Client: An arginine on a helix of my target, bacterial holo-[acyl-carrier-protein] synthase, meets two helices of a 71-residue minibinder. What suits the surface around it?

Target: MNIGIDIIEVARIELSHAKYGRKFLERVLTDSEIAYCLSKSNPFESIAARFACKEAIGKALGTGISKDFGFHSVEISNDKFGKPVVKVRGKVKGLLRKKIHLSLSHTHDYAVAVAVIEP

Starting binder: SEAERRRRRLARFLVDLAIRYKVTGEGKEELEELIAEMADEGFDRERVREAVERALSEGDFDELLEELEAM

Predicted complex (target, then binder):
């Protein structure tokens, strides 16, 4: 399975943050991702998009969240043109030396992400 | 040891599944299946379930990980 898609309600991210605070963010995002997202005028849209990206990558691997792939296995950033890019953290089975393509979009209400892992 | 490394991986996996379930409302079956598998690796099923329920209610997933690692 080389393609994955995920969609999430931004409100679910907002509610989790409202209930659990920064500890929630730390469990699903890296420190760099948190800093980036909180700098945005609509931080929960950016947080939801990154959550969806990580879910989509897990789906493209065929495992979802697993013993070998968790929320901290990858870090989502943006290049100088604002395009989302993936940094693989450590050695993740199925991602070594692989090109990963991401596309994401969001509204106030939803974030969606697509991931493609080249063979 | 290999057994200790497997148990640590399972504990971290369980925490990620619990968070995912709390955020999305999805994956309850996967979470329950992992709890059952962890019993085969030396975890006390009832203690794990209680710790997960507490984390889902109170939101302290760092404490959940610590409890699992202490088992």
């Amino acid at each position: 399975m080389n393609i994955g898609i995920d969609i999430i309600e931004v409100a679910r991210i907002e509610l989790s943050h409202a209930k659990y605070g920064r500890k929630f963010l730390e469990r699903v995002l890296t420190d760099s991702e948190i800093a980036y997202c909180l700098s945005k005028s609509n931080p929960f849209e950016s947080i939801a998009a990154r959550f969806a990206c990580k879910e989509a990558i897990g789906k493209a691997l065929g495992t979802g969240i697993s013993k070998d792939f968790g929320f901290h296995s990858v870090e989502i950033s943006n290049d100088k043109f604002g395009k989302p890019v993936v940094k693989v953290r450590g050695k993740v089975k199925g991602l070594l030396r692989k090109k990963i393509h991401l596309s994401l979009s969001h509204t106030h209400d939803y974030a969606v992400a697509v991931a493609v892992i080249e063979p | 040891s290999e057994a200790e490394r497997r148990r640590r991986r399972l504990a971290r996996f369980l925490v990620d599944l619990a968070i995912r379930y709390k955020v999305t409302g999805e994956g309850k079956e996967e979470l329950e299946e992992l709890i059952a598998e962890m019993a085969d690796e030396g975890f006390d099923r009832e203690r794990v379930r209680e710790a997960v329920e507490r984390a889902l209610s109170e939101g302290d997933f760092d404490e959940l990980l610590e409890e699992l690692e202490a088992m």

Consultant: That surface mixes charged and hydrophobic side chains. All structures and binding changes here are computed, not measured. I label target residues as such; the rest are the binder's. Each design is built on and compared with the baseline, the best so far.

Client: How does Asp16Tyr/Leu17Ile affect recognition of the target?

Consultant: Predicted recognition suffers greatly. On helix 1, Asp16 rests against target Phe71 and Leu17 against target Ile65. The variant has no reliable placement, so disrupted packing is only a guess.

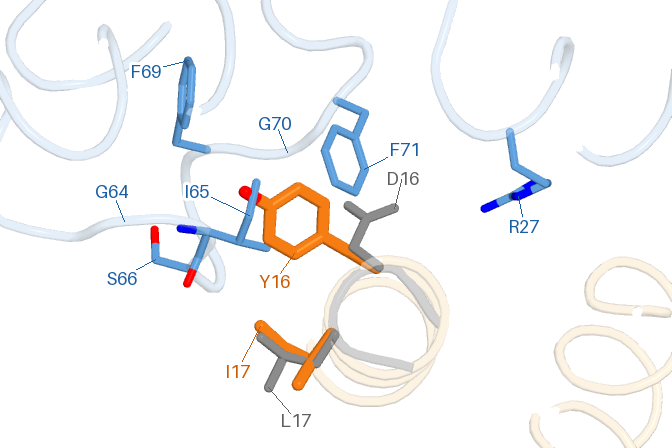
Asp16Tyr/Leu17Ile overlaid on the earlier pose near target Ile65 and Phe71, with old side chains gray, new ones orange and target residues blue. These views use one predicted model apiece and draw its polar contacts as dashes; the text counts only contacts that most of the models share.

Client: Does the binder attach better after Leu17Val/Glu58Leu?

Consultant: No, it is predicted to attach far less well, with no trustworthy pose. Glu58 on helix 3 only grazes target Tyr20, so I suspect valine fits target Ile65 less well than leucine.

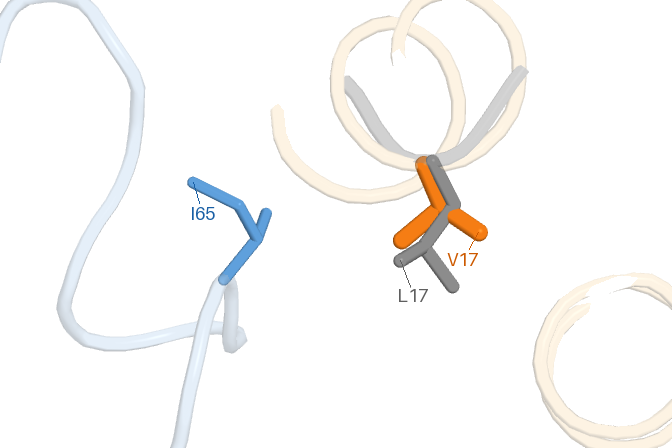
Leu17Val beside target Ile65.

Client: Is Ile19Val/Met71Gln likely to hurt the interaction?

Consultant: No, it is expected to help, and becomes the baseline. Val19 on helix 1 keeps isoleucine's contacts with target Arg27 and Phe71, while terminal residue 71 has no lasting contact either way. The contacts leave the gain unexplained.

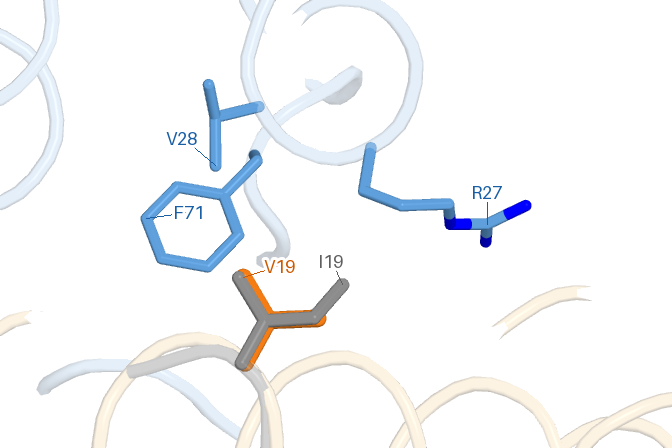
Ile19Val near target Arg27, Val28 and Phe71.

Client: What does Arg9Lys/Glu58Thr/Leu65Thr do to recognition?

Consultant: Modelled recognition improves, and all three carry forward. Position 9 on helix 1 trades contact with the like-charged target Lys67 for a salt bridge to target Asp68. On helix 4, Thr65 hydrogen-bonds to target Arg27, which leucine's side chain cannot do, and Val15 and Phe61 also gain contacts with that arginine. Thr58 stays peripheral. Better polar pairing plausibly helps, though no mutation is isolated.

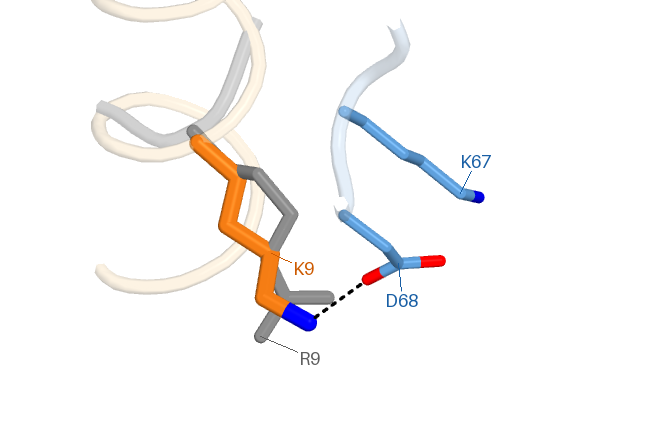
Arg9Lys beside target Lys67 and Asp68.

Client: Is attachment better with Lys22Ala/Arg45Glu/Glu50Arg?

Consultant: No, it is predicted to be about as before, so the baseline stays. Ala22 on helix 1 settles against target Tyr20, where lysine has no steady contact, and Leu56 gains a backbone hydrogen bond there. Positions 45 and 50 on helix 3 remain outside the interface.

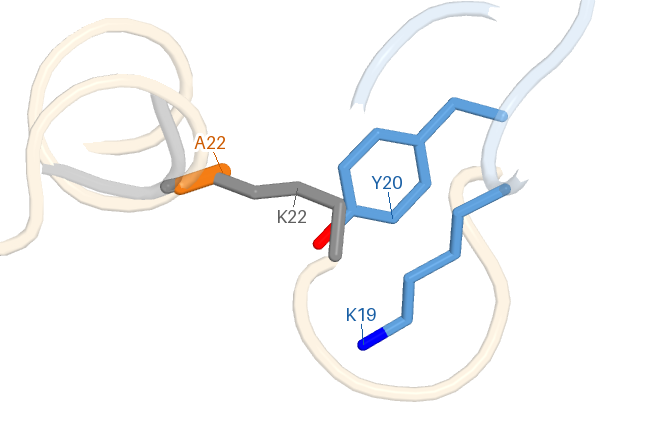
Lys22Ala near target Lys19 and Tyr20.

Client: Would Arg12Glu/Phe13Tyr harm the interaction?

Consultant: Yes, the prediction is weaker binding. On helix 1, Tyr13 covers target Ile65, Ser66 and Lys67 as phenylalanine does, and position 12 has no steady partner either way. The added hydroxyl or reversed charge may cost something that the contacts don't reveal.

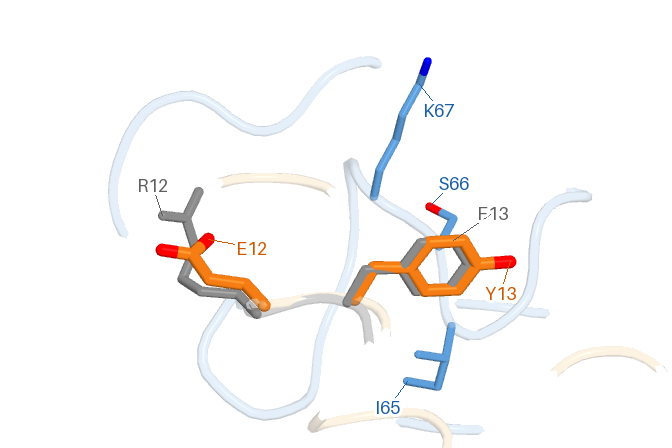
Arg12Glu/Phe13Tyr by target Ile65, Ser66 and Lys67.

Client: How does recognition respond to Phe13Leu/Thr24Met/Phe61Leu?

Consultant: It suffers badly in the model. Leu13 keeps the same partners. Met24 on helix 1 still touches target Phe51 but loses the backbone hydrogen bond to target Arg12. Position 61 on helix 4 leaves target Arg27 for target Tyr20 and Lys23. Lys9 and Asp62 lose salt bridges, and new bonds to target Arg27 apparently don't compensate.

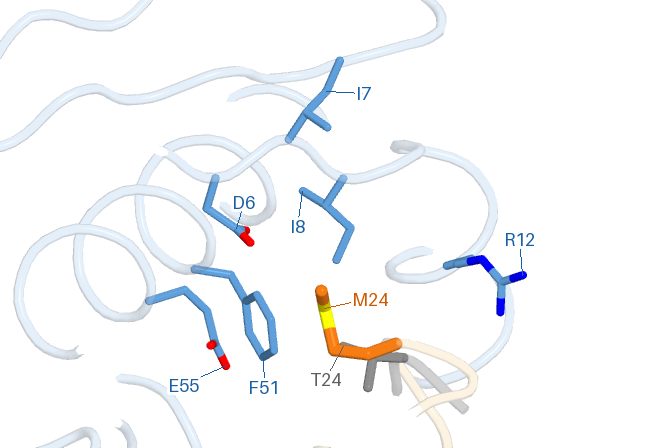
Thr24Met near target Arg12 and Phe51.

Client: Does Leu17Phe/Arg20Lys/Ser57Met make it attach better?

Consultant: No, computed attachment is far weaker. Phe17 still meets target Ile65, Lys20 on helix 1 retains the salt bridge to target Glu55 and contact with target Phe71, and position 57 on helix 3 stays marginal. With those partners unchanged, poorer geometry is only a possibility.

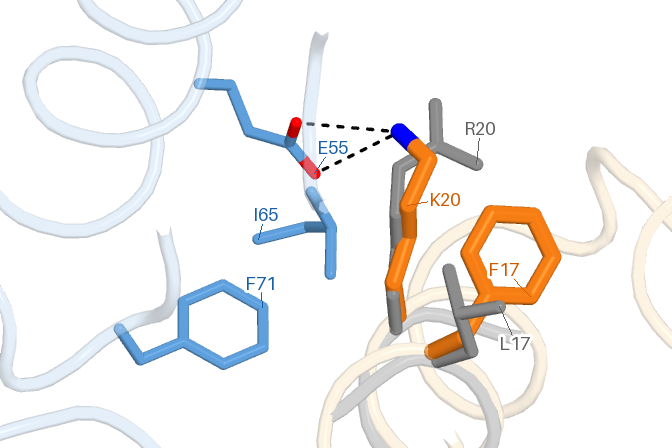
Leu17Phe/Arg20Lys among target Glu55, Ile65 and Phe71.

Client: Is Phe13Tyr/Asp16Glu/Ala18Val likely to hurt?

Consultant: Yes, binding is expected to weaken. Tyr13 keeps its loop contacts, Glu16 adds a hydrogen bond to target Phe71's backbone, and Val18 on helix 1 stays uninvolved. Despite other gains, Val19 loses target Phe71. Tyrosine at 13 now features in two setbacks, suggesting that its hydroxyl is unwelcome.

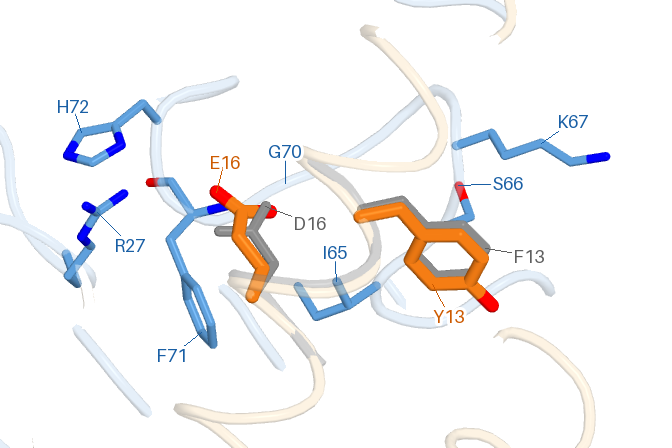
Phe13Tyr/Asp16Glu near target Ile65, Lys67, Gly70 and Phe71.

Client: What is the effect of Lys9Arg/Leu17Phe/Phe61Leu on recognition?

Consultant: Predicted recognition falls sharply, leaving no dependable pose. The original residues engage target Asp68, Ile65 and Arg27 respectively, so a salt bridge and two packing sites may be disturbed together.

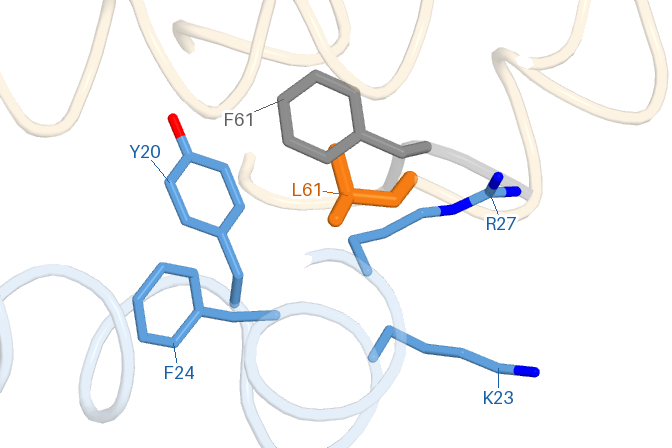
Phe61Leu near target Tyr20, Lys23, Phe24 and Arg27.

Client: After Val19Tyr/Thr58Met/Asp62Trp, does it attach better?

Consultant: No, it is modelled as attaching far less well, and in a different pose. Position 19 leaves target Arg27 and Phe71 for target Arg12 and Ser16, while Met58 lands by target Gly64. Trp62 on helix 4 forfeits salt bridges to target Lys23 and Arg27. Tyrosine may be too large for valine's space.

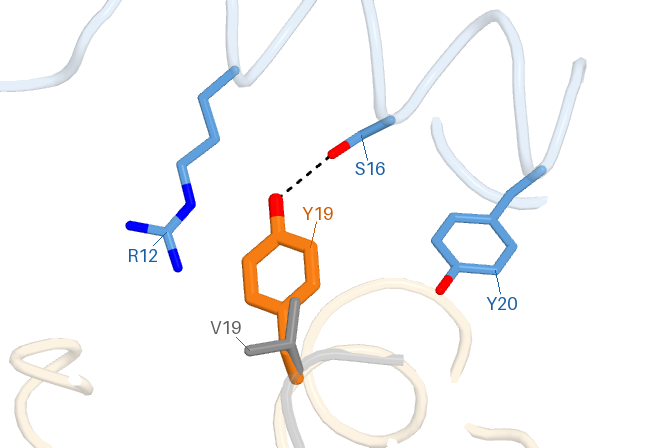
Val19Tyr near target Arg12, Ser16 and Tyr20, with the old binder overlaid on the new pose.

Client: Might Leu17Phe/Val19Met/Asp62Tyr hurt the interaction?

Consultant: Yes, severely, according to the prediction, and the placement is uncertain. Larger side chains may crowd target Ile65 and Phe71, and tyrosine lacks the charge that pairs Asp62 with target Lys23 and Arg27.

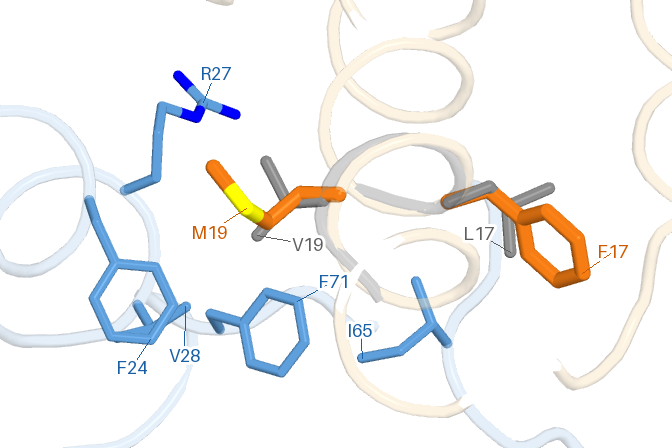
Leu17Phe/Val19Met near target Arg27, Ile65 and Phe71.

Client: How does Asp16Ser/Arg20Gln/Asp60Arg change recognition?

Consultant: Computed recognition suffers heavily, and no convincing complex emerges. Asp60, in a loop, has no steady partner in this baseline. Likelier causes are neutral glutamine's inability to form a salt bridge with target Glu55 and serine's shorter reach toward target Phe71.

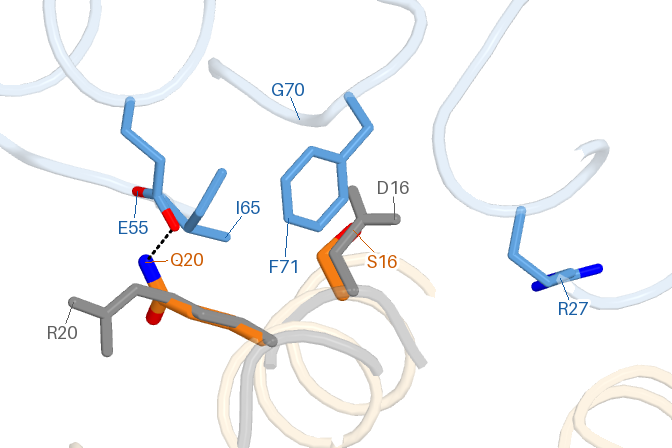
Asp16Ser/Arg20Gln near target Arg27, Glu55 and Phe71.

Client: Does Arg20Val/Ser57Thr give better attachment?

Consultant: No, predicted attachment is much poorer. Val20 keeps contact with target Phe71 but loses the salt bridge to target Glu55, and Val19 and Phe61 each lose a contact with target Arg27. Position 57 only skims the target either way, so the missing arginine is the likelier cause.

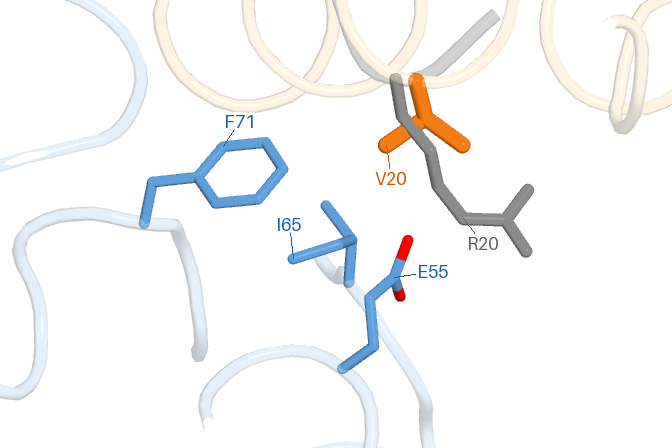
Arg20Val among target Glu55, Ile65 and Phe71.

Client: Is Lys22Ala/Glu30Arg/Leu64Gln likely to damage the interaction?

Consultant: No, it is predicted to help, and becomes the baseline. Arg30 on helix 2 hydrogen-bonds to the backbone of target Thr63 and Ile65, where glutamate makes no lasting contact. Ala22 meets target Tyr20, while Gln64 on helix 4 stays off the interface. Arg12 and Asp16 gain bonds to target Arg27 and Val19 reaches target Phe24, although Asp62 loses target Lys23. Since Lys22Ala also appears in a neutral design, I suspect Arg30, a good donor to backbone carbonyls, but nothing isolates it.

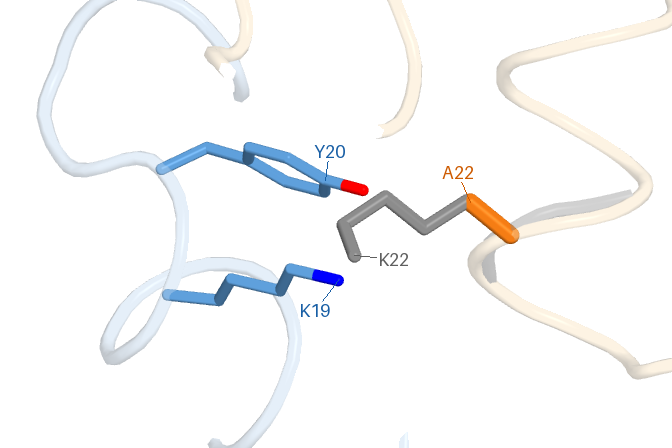
Lys22Ala beside target Lys19 and Tyr20.

Client: What happens to recognition with Arg20Thr/Ala22Thr/Asp60Val?

Consultant: It drops steeply in the prediction, with no settled pose. Asp60 now pairs with target Lys23, as Arg20 does with target Glu55, so both salt bridges presumably disappear. Threonine also adds bulk where Ala22 meets target Tyr20.

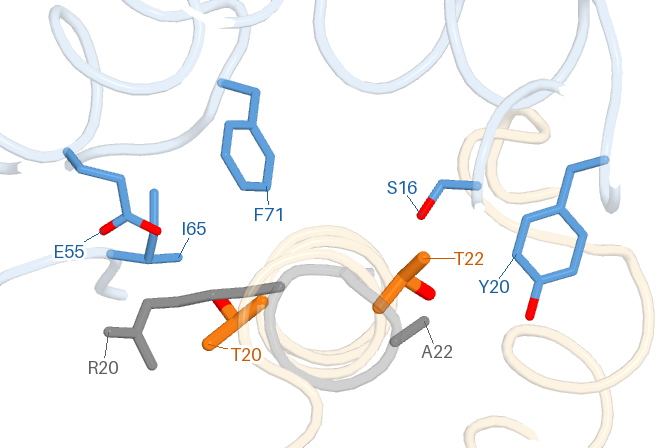
Arg20Thr/Ala22Thr overlaid on the earlier pose near target Tyr20 and Glu55.

Client: Does the binder attach better with Asp16Glu/Ala22Leu/Thr65Met?

Consultant: No, far weaker attachment is expected, and its position is unresolved. Asp16 and Thr65 both bond to target Arg27; glutamate changes the reach and methionine removes the hydroxyl. Leucine might also crowd target Tyr20.

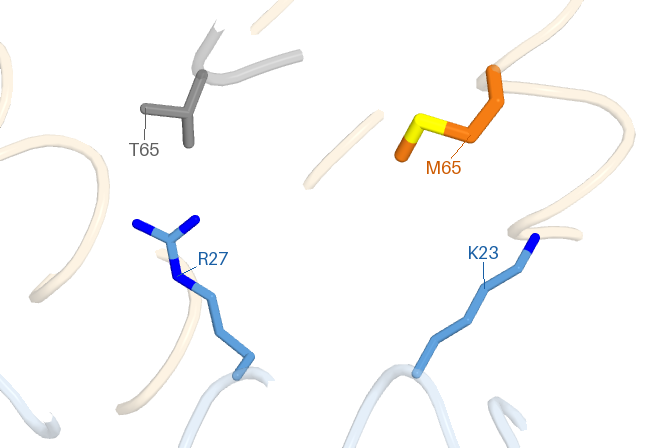
Thr65Met overlaid on the earlier pose near target Lys23 and Arg27.

Client: Would Phe13Leu/Arg20Glu hurt the interaction?

Consultant: Yes, the predicted harm is large, with no credible pose. Glutamate would probably repel target Glu55, and leucine offers less surface than phenylalanine to target Ile65, Ser66 and Lys67.

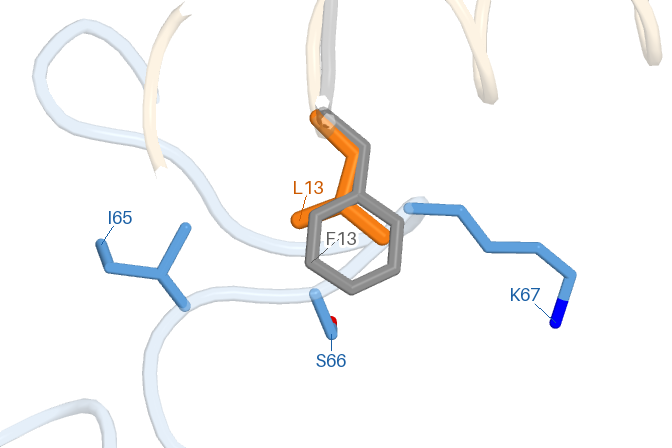
Phe13Leu overlaid on the earlier pose by target Ile65, Ser66 and Lys67.

Client: How does Val23Tyr/Ser57Trp/Phe61Trp affect recognition?

Consultant: Modelled recognition suffers greatly. Val23 on helix 1 nestles against target Phe24 and Phe51, Phe61 lies against target Tyr20, Lys23, Phe24 and Arg27, and Ser57 sits at the rim. Bigger rings may overfill these spaces, though there is no reliable structure to confirm it.

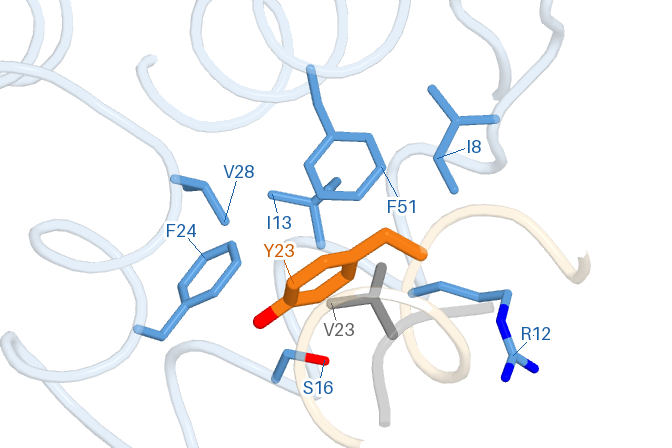
Val23Tyr near target Ile13, Phe24 and Phe51.

Client: Which design comes out best overall?

Consultant: The one carrying Arg9Lys/Ile19Val/Lys22Ala/Glu30Arg/Glu58Thr/Leu64Gln/Leu65Thr/Met71Gln. Its predicted binding is far better than the starting binder's, and its interface is modelled with confidence.

Final binder: SEAERRRRKLARFLVDLAVRYAVTGEGKERLEELIAEMADEGFDRERVREAVERALSTGDFDEQTEELEAQ

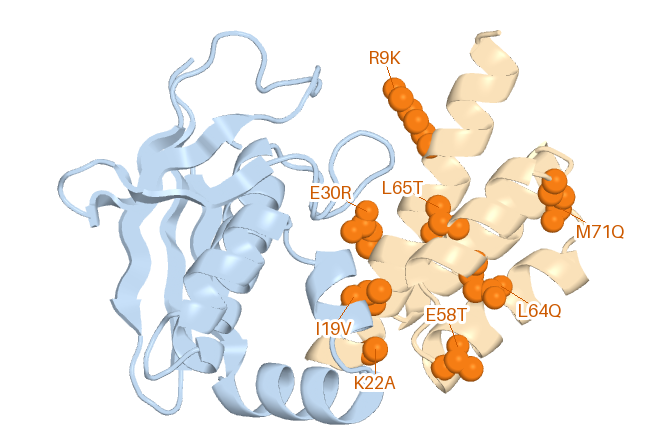
The final complex, with the target pale blue, the binder pale orange and mutated side chains as orange spheres.

Client: So what does this target want from a binder?

Consultant: The predictions favor a closely fitted hydrophobic face on helix 1: Phe13 and Leu17 against target Ile65, and compact valines at 19 and 23 among the target's phenylalanines. Arg20 pairs with target Glu55, and every design replacing it fares far worse, even with lysine, though always alongside other mutations.

Around target Arg27, they favor aspartates at 16 and 62, a hydroxyl at 65 and phenylalanine at 61. At the edges, Lys9 and Asp60 meet opposite charges, Thr24 bonds to target Arg12, and Arg30 reaches the target's loop backbone. Because the mutations come in groups, these individual preferences are inferences. The predictions argue against tyrosine at 13, reshaping Leu17, bulky residues at 19 or 23, and removing the charges at 20 or 62.